# A minibinder against the loops of a Variovorax pilin

A leucine flanked by two glycines marked out this site on the major type 1 subunit fimbrin (pilin) of Variovorax. It lay in a loop, offering a hydrophobic side chain beside accessible backbone. All structures and binding outcomes described here came from computational prediction, not from experiment.

Target sequence: MNQFTIAKIVAVAALGVAAQSAFAIDGTVNFKGKIIEAPCSIAGESKNQNVELGTISTAYMATADGTKSTPVPFVIKLMNCGETATGATVTFSGPPHADNSAYLAVGLGETDPAAGVGIEVLDSAGSQIANNAASANYSLGKGDFSLQFKAGYVTTKKDTVKSGSGNAVANFTIAYK

Starting binder sequence: DEERSALMEWYDEVMAKGDPERFNEWVNELMTNPELQEHYKKYEAMTDGKERVAYFKEHILPQ

Modelled complex:
Amino acid sequence: MNQFTIAKIVAVAALGVAAQSAFAIDGTVNFKGKIIEAPCSIAGESKNQNVELGTISTAYMATADGTKSTPVPFVIKLMNCGETATGATVTFSGPPHADNSAYLAVGLGETDPAAGVGIEVLDSAGSQIANNAASANYSLGKGDFSLQFKAGYVTTKKDTVKSGSGNAVANFTIAYK
Amino acid sequence: DEERSALMEWYDEVMAKGDPERFNEWVNELMTNPELQEHYKKYEAMTDGKERVAYFKEHILPQ
């Protein structure tokens, strides 16, 4: 190797080291998402929502087995449904009430749970969607759709009604036609 | 309205790990497993809040 060859290699290395100088940036934007096979996407606000059932007196709920609080509406919003979307059923899956597994259990794992009541989910026609069972069909087409539901408390055993937490959790799963 | 039950602590951890199937499996066990159902009955009959929560963690939630 001659002196010119060595000098050229050193100069390139020196420029390479200078090119390692920190590239300053002002911030990061992370784009997150997923492309899926399902005919519709689920709106972000529907993926993890809270439904406020209100505060209901024990005196009212202890009236009789099957006493219901006023049902509260909620929706699962489907977006960008394609041409293959003709209908859907929804299954709500959560811990079953010990008295009736069609209802969701309340106050589980809490120090002061309510007793003698469970949560019922209703379809848009007001028919019960039993826990872990598929709903009636919701008609879909191309575009955006709001699947309408209601939820409320139901007395399972009037003599066991006790004040406390009425909180519950369930996952939902959509099955497309 | 942010009372953190033992159930919600476990649920949040499961969901943060991206494993919603773990929750669904547990729900299915509550519906179908006679041994777990006997524990669930016992849990429901308990009246002391601390004892109920401890029993729930040990015998009702997955280990």

The binder had 63 residues and four helices. Helix 1 lay against the target's Leu108, Gly109 and Val169, helix 2 against Gly94 to Pro96, and both reached Asn171. Helices 3 and 4 met the loop from Leu108 to Thr111. Each round modified the baseline, the best design up to that point.

## Round 1: N24D, V27S, F56H

These substitutions appeared highly detrimental to predicted binding. In the binder, Asn24 had hydrogen-bonded to the target's Asn171, Val27 had rested on Gly94, and Phe56 had covered Leu108 and Gly109. The variant had no reliable placement. Making two hydrophobic contact residues polar was a plausible cause, though the effects could not be separated.

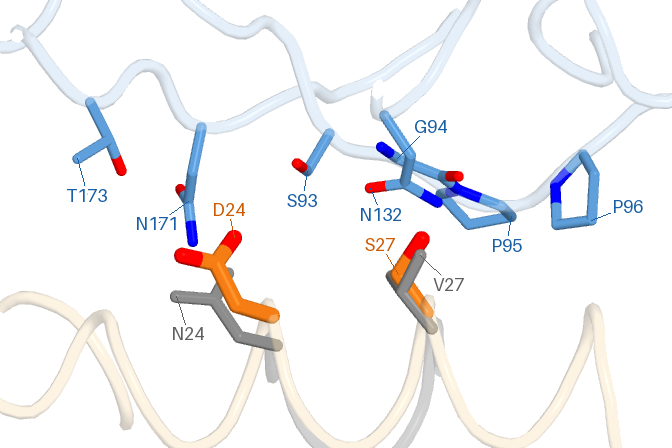
V27S and N24D near the target's Gly94 and Asn171, with old side chains gray, new ones orange and target residues blue. These views use one predicted model apiece and draw its polar contacts as dashes; the discussion ignores those that don't recur across predictions.

## Round 2: L30I, Y40M, V53S

The model estimated that this set diminished binding. The binder's Ile30 kept Pro96 but lost Pro95. Met40, lacking tyrosine's hydroxyl, gave up a hydrogen bond to the Pro96 backbone and only grazed Leu108. Ser53 exchanged packing on Glu110 and Thr111 for a hydrogen bond to the Gly109 backbone, while binder Ala6 lost its own bond there. The new bond apparently did not repay these losses.

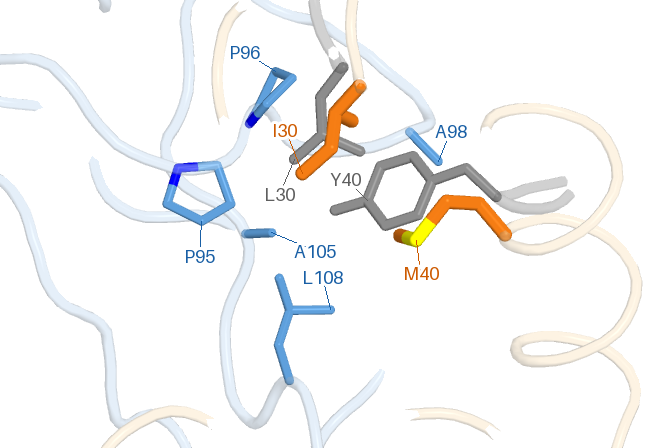
Y40M and L30I beside the target's Pro95, Pro96 and Leu108.

## Round 3: Y11M, F23V

For this pair, the predicted binding call was much weaker than the baseline. The binder's Tyr11 had packed on Val169 and hydrogen-bonded to Asn171, while Phe23 had spanned Gly94 and Val169 to Asn171. No dependable pose emerged, perhaps because methionine could not replace the hydroxyl, nor valine the broad ring.

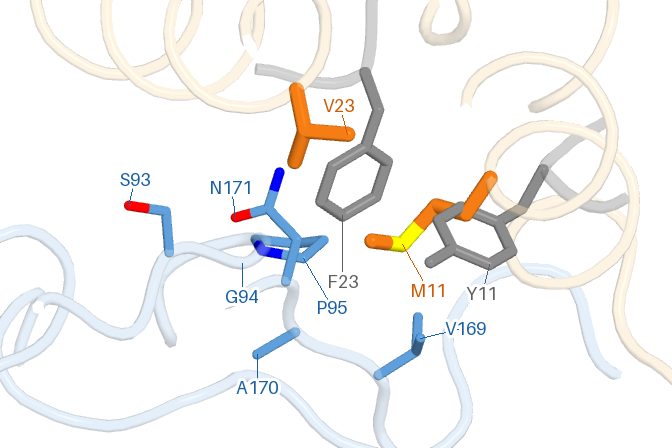
F23V and Y11M near the target's Gly94, Val169 and Asn171.

## Round 4: K42R, G49A, K57R

This variant gave a predicted affinity gain and became the baseline. In helix 4, Gly49 had hardly reached the target's Thr111, whereas Ala49 packed against it, although binder Val53 lost Glu110. The added methyl may have helped, and alanine also favors helices. Neither arginine made a steady contact, but their contribution could not be excluded.

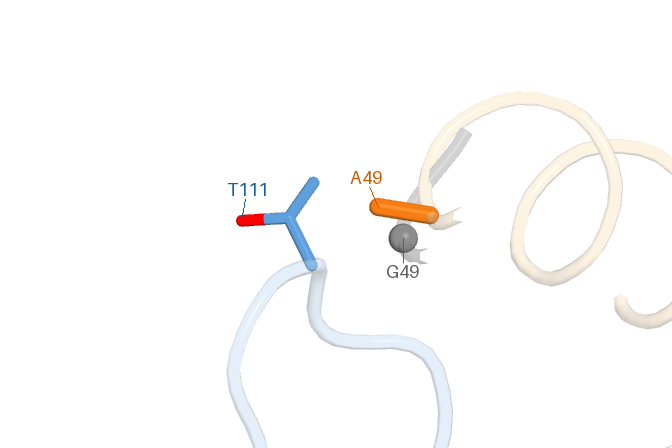
G49A beside the target's Thr111.

## Round 5: L7K, L30Q

These substitutions appeared to harm modelled binding severely. The binder's Leu7 had bridged Leu108 and Val169, and Leu30 had lain on Pro95 and Pro96. The variant could not be placed with confidence. Burying a charge and an amide against such nonpolar surfaces would probably have been costly.

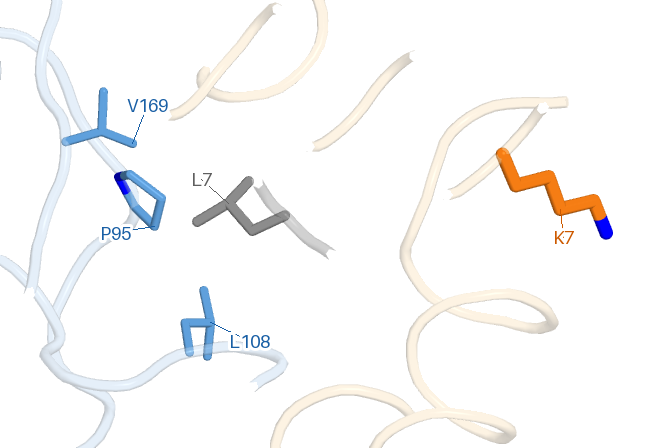
L7K near the target's Leu108 and Val169, with the variant laid onto the earlier pose.

## Round 6: E2S, D19E, N24D

The model estimated that this combination greatly reduced binding. The binder's Glu2 had only brushed Asn167, Asp19 had no steady partner, and Asn24 had bonded to Asn171. No trustworthy pose remained. Aspartate removed a hydrogen-bond donor and added a charge, but the old contacts did little to explain so large an effect.

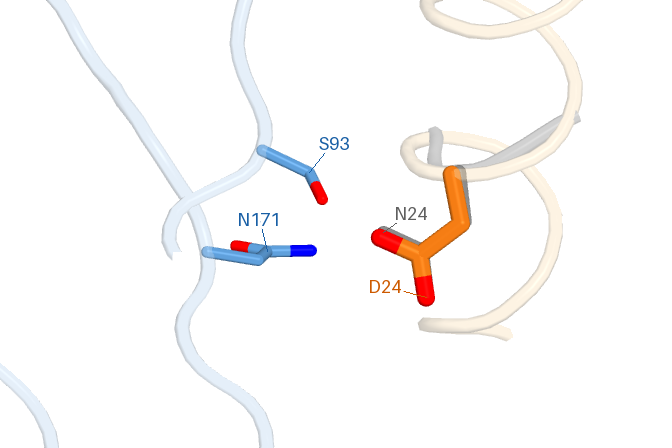
N24D near the target's Ser93 and Asn171, with the variant laid onto the earlier pose.

## Round 7: L7F, M31Q, A49P

Here the predicted call was far below the baseline. The binder's Phe7 kept Leu108 and Val169 and added Pro95, but Phe23 lost Val169 and Asn24 lost its bond to Asn171. Gln31 held Pro96 without Asn132, and Pro49 scarcely met Thr111. The larger ring may have crowded its neighbors, and proline may have disturbed helix 4.

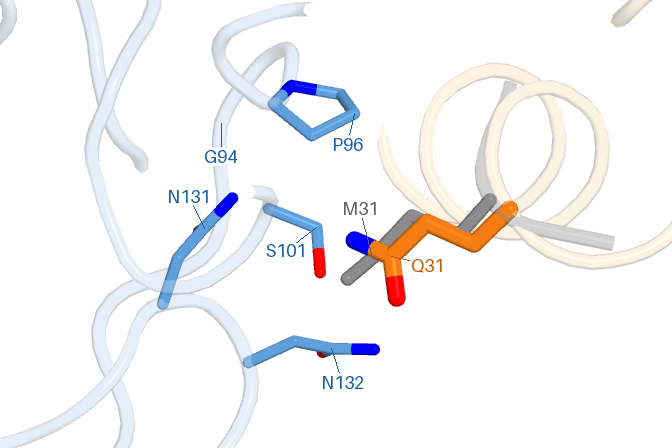
M31Q near the target's Pro96 and Asn132.

## Round 8: N24S, Y43T, F56L

This variant showed a large predicted affinity loss. The binder's Tyr43 and Phe56 had both packed on Leu108, with Tyr43 also bonding to the Gly109 backbone, and Asn24 had bonded to Asn171. No credible pose was found. All the replacements were smaller and may simply have fallen short of those partners.

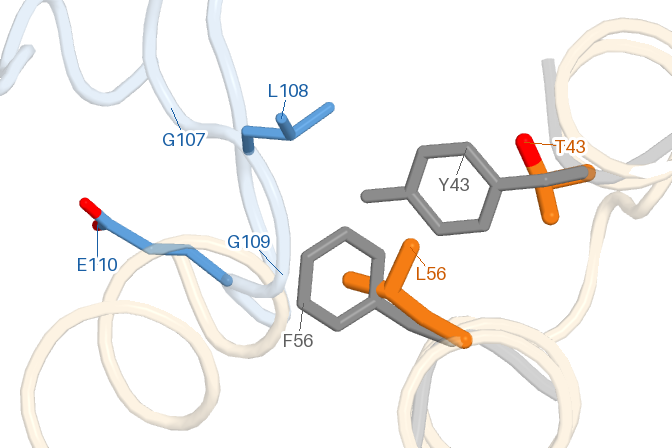
Y43T and F56L near the target's Leu108 and Gly109, with the variant laid onto the earlier pose.

## Round 9: E38K, E44V

This pair appeared beneficial to predicted binding and was carried forward. Binder position 38 had no steady contact before or after. Val44 touched the target's Ala98 less than glutamate had, while binder Ala6 gained packing on Gly109. These shifts hardly explained the gain. Removing negative charge might have suited a site containing Glu110.

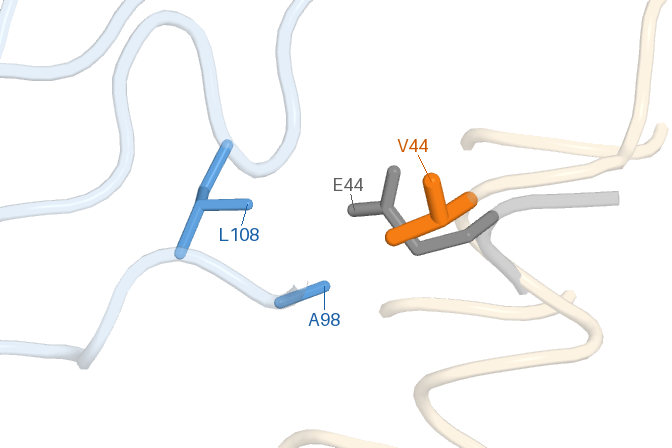
E44V near the target's Ala98 and Leu108.

## Round 10: L30K, M31L

The model estimated that these substitutions sharply diminished binding. The binder's Leu31 preserved methionine's contacts with Pro96 and Asn132, and Phe23 gained Ala170, but Lys30 lost Pro95. The lysine was the likelier cause: as in round 2, position 30 no longer covered both prolines, and now it also carried a charge.

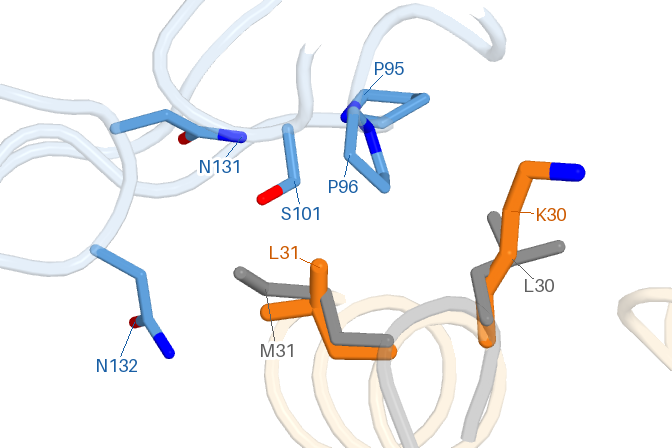
L30K and M31L beside the target's Pro95, Pro96 and Asn132.

## Round 11: D1S, I60V

The predicted call for this pair was essentially unchanged, and the baseline stood. Both positions lay near the binder's ends, and neither engaged the target steadily with either side chain.

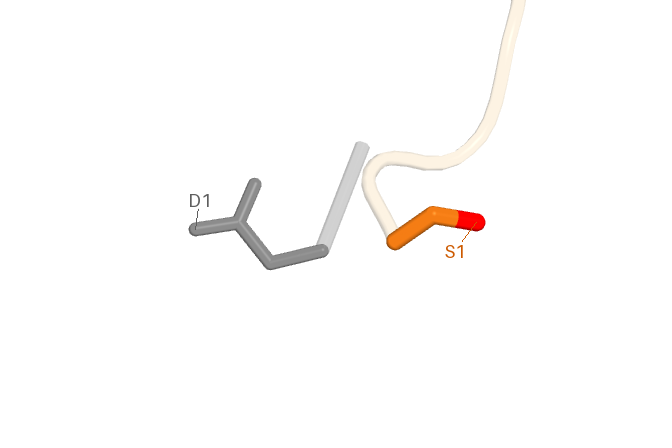
D1S, with no target residue close enough to be drawn.

## Round 12: N24D, E51A, I60V

This variant reached approximate parity in predicted affinity and was not kept. The binder's Asp24 retained the hydrogen bond to Asn171, presumably as an acceptor. Ala51 and Val60 made no steady contact, while Phe23 gained Ala170 and Ala49 lost Thr111. Aspartate was thus tolerable here, which cautioned against blaming it alone for rounds 1 and 6.

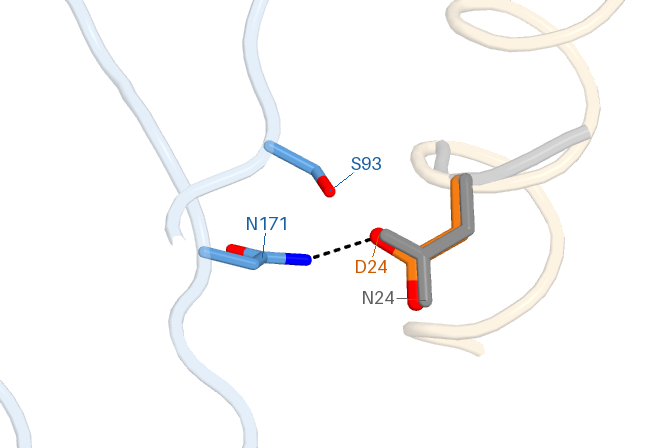
N24D beside the target's Ser93 and Asn171.

## Round 13: D19E, R22K, E51A

These substitutions appeared to improve modelled binding and formed the new baseline. None of these binder positions touched the target steadily, before or after. Binder Phe23 gained Ala170, but it had also done so in rounds 10 and 12 without an improvement, so the contacts left the result unexplained.

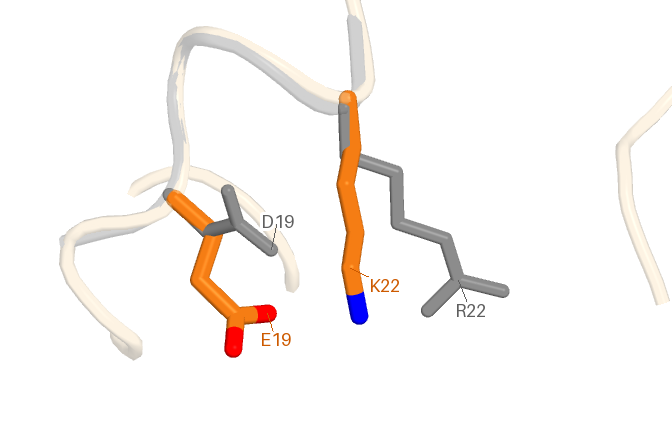
D19E and R22K, with no target residue close enough to be drawn.

## Round 14: L7F, P20L, N24H

The model estimated that this set weakened binding. The binder's His24 kept the bond to Asn171, whereas Leu20 lost proline's faint contact with it. Phe7 again added Pro95, and Phe23 again lost Val169, this time along with Ala170. The repetition suggested that a ring at position 7 displaced Phe23.

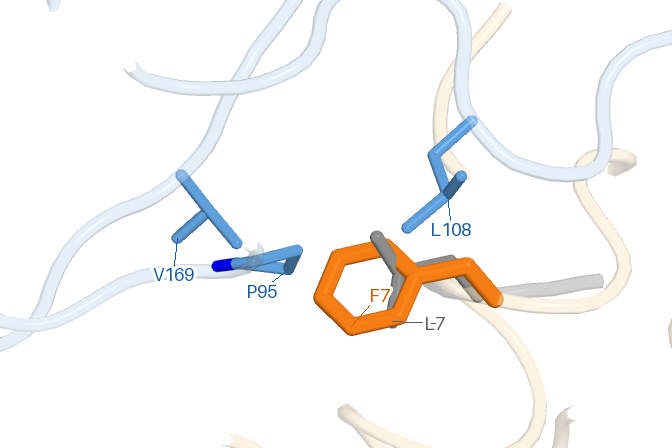
L7F among the target's Pro95, Leu108 and Val169.

## Round 15: D1S, I60V

On the updated baseline, the predicted call for this pair was again about level, and it was not adopted. Neither binder position had a steady partner. Binder Val44 settled onto Ala98 without evident benefit.

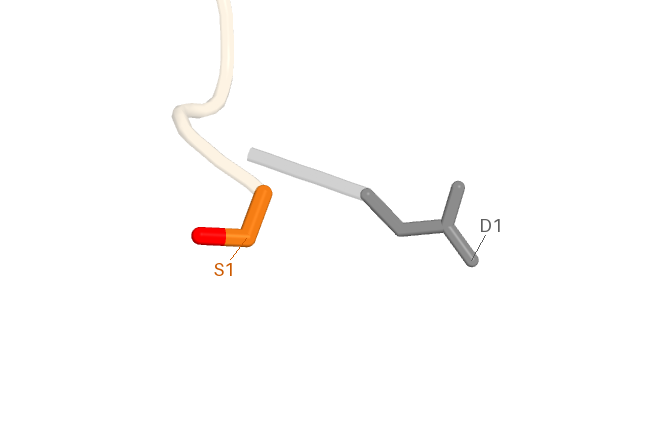
D1S, with no target residue within drawing range.

## Round 16: D1S, E2S, N33D

This variant also stayed near parity in predicted affinity, leaving the baseline in place. All three sites lay in binder loops without steady target contacts. Each substitution of round 6 had now been tolerated in another setting, so that result may have depended on the combination or its background.

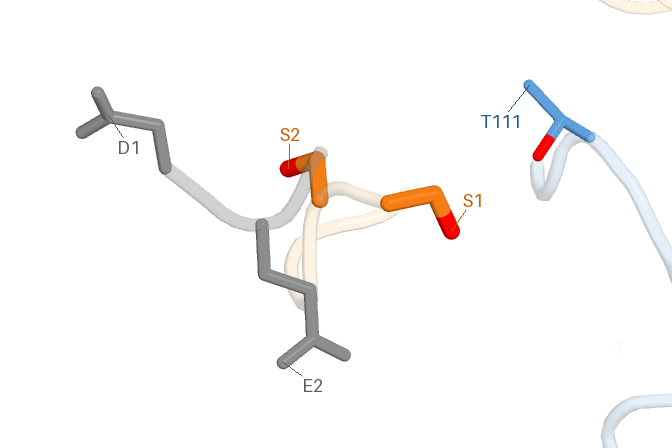
D1S and E2S with the target's Thr111, the old binder laid onto the new pose.

## Round 17: S5L, M8F

This pair appeared strongly detrimental to predicted binding. The binder's Leu5 kept serine's contact with Glu110, and Phe8 extended beyond Val169 to Asn167 and Ala168. However, binder Ala6 lost its backbone hydrogen bond to Gly109. The extra bulk may have shifted helix 1, gaining surface at the expense of that bond.

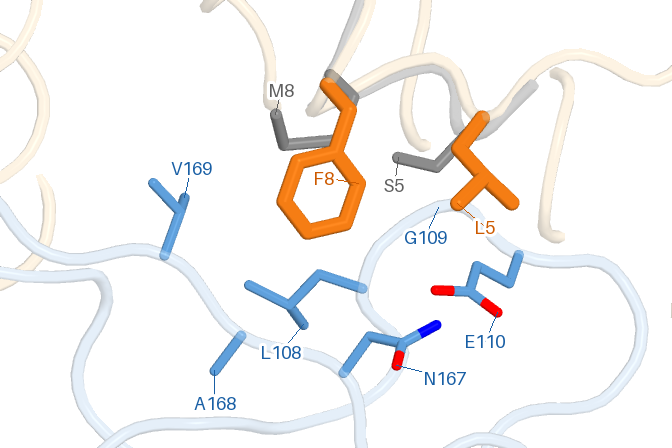
M8F and S5L near the target's Gly109, Glu110 and Asn167 to Val169.

## Round 18: A6S, M8W, N24L

The model estimated that these substitutions lowered binding. The binder's Trp8 added Ala168 to Val169, but Ser6 lost both packing and backbone bonding with Gly109. Nonpolar Leu24 only skimmed Ser93 and Asn171. Elsewhere in the binder, Phe23 lost Ala170, Tyr43 lost Leu108 and Ala49 lost Thr111. A ring at position 8 had again accompanied a loosened hold on Gly109.

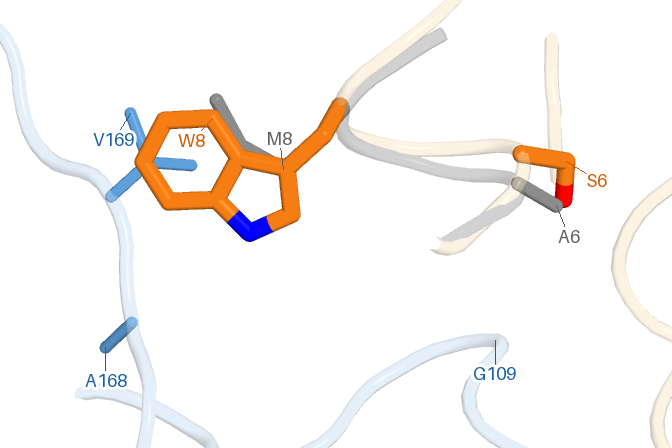
M8W and A6S near the target's Gly109, Ala168 and Val169.

## Round 19: S5Y, F23Y, F56A

The predicted call for this set was far weaker than the baseline, and no pose was reliable. The binder's Ser5 had touched Glu110, Phe23 had lain between Gly94–Pro95 and Val169–Asn171, and Phe56 had covered Leu108 and Gly109. Added bulk at 5, a possibly buried hydroxyl at 23 and a missing ring at 56 could each have contributed.

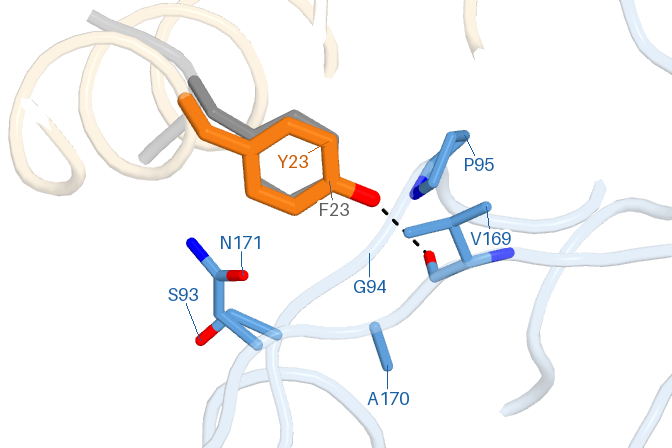
F23Y among the target's Gly94, Pro95 and Val169 to Asn171.

## The resulting design

The best design came from round 13 and carried D19E, R22K, E38K, K42R, E44V, G49A, E51A and K57R. Its predicted binding was far better than that of the start, and its interface was modelled with confidence. Among the new side chains, only Ala49 packed firmly on the target.

Final binder sequence: DEERSALMEWYDEVMAKGEPEKFNEWVNELMTNPELQKHYKRYVAMTDAKARVAYFREHILPQ

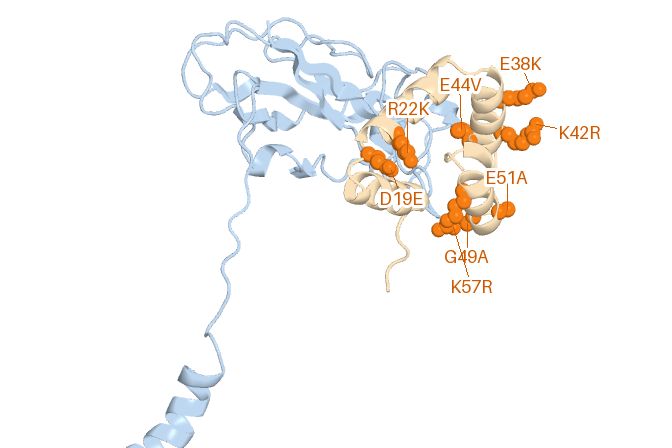
The final complex, with the target pale blue, the binder pale orange and the changed side chains as orange spheres.

## What the target wanted

The predictions favored hydrophobic side chains fitted closely to the target's loops, although no substitution was tested alone. The binder's Leu7 bridged Leu108 and Val169, with flexible Met8 beside it. Phe23 spread from Gly94 to Asn171, while Trp26, Val27, Leu30 and Met31 covered the Pro95–Pro96 pair. Phe56 lay on Leu108 and Gly109, and small nonpolar Ala49 and Val53 met Thr111.

Hydrogen bonds complemented this packing. The binder's Ala6 backbone and Tyr43 bonded to the Gly109 backbone, Tyr40 to the Pro96 backbone, and Tyr11 and Asn24 to Asn171. Position 24 seemed to call for a polar partner, with asparagine retained and aspartate tolerated in one setting.

The predictions disfavored variants that removed interface aromatics, put polar or charged groups on the hydrophobic patches, or added bulk at binder positions 5, 7 and 8. They favored keeping the central contacts intact and varying the periphery, where every retained substitution lay.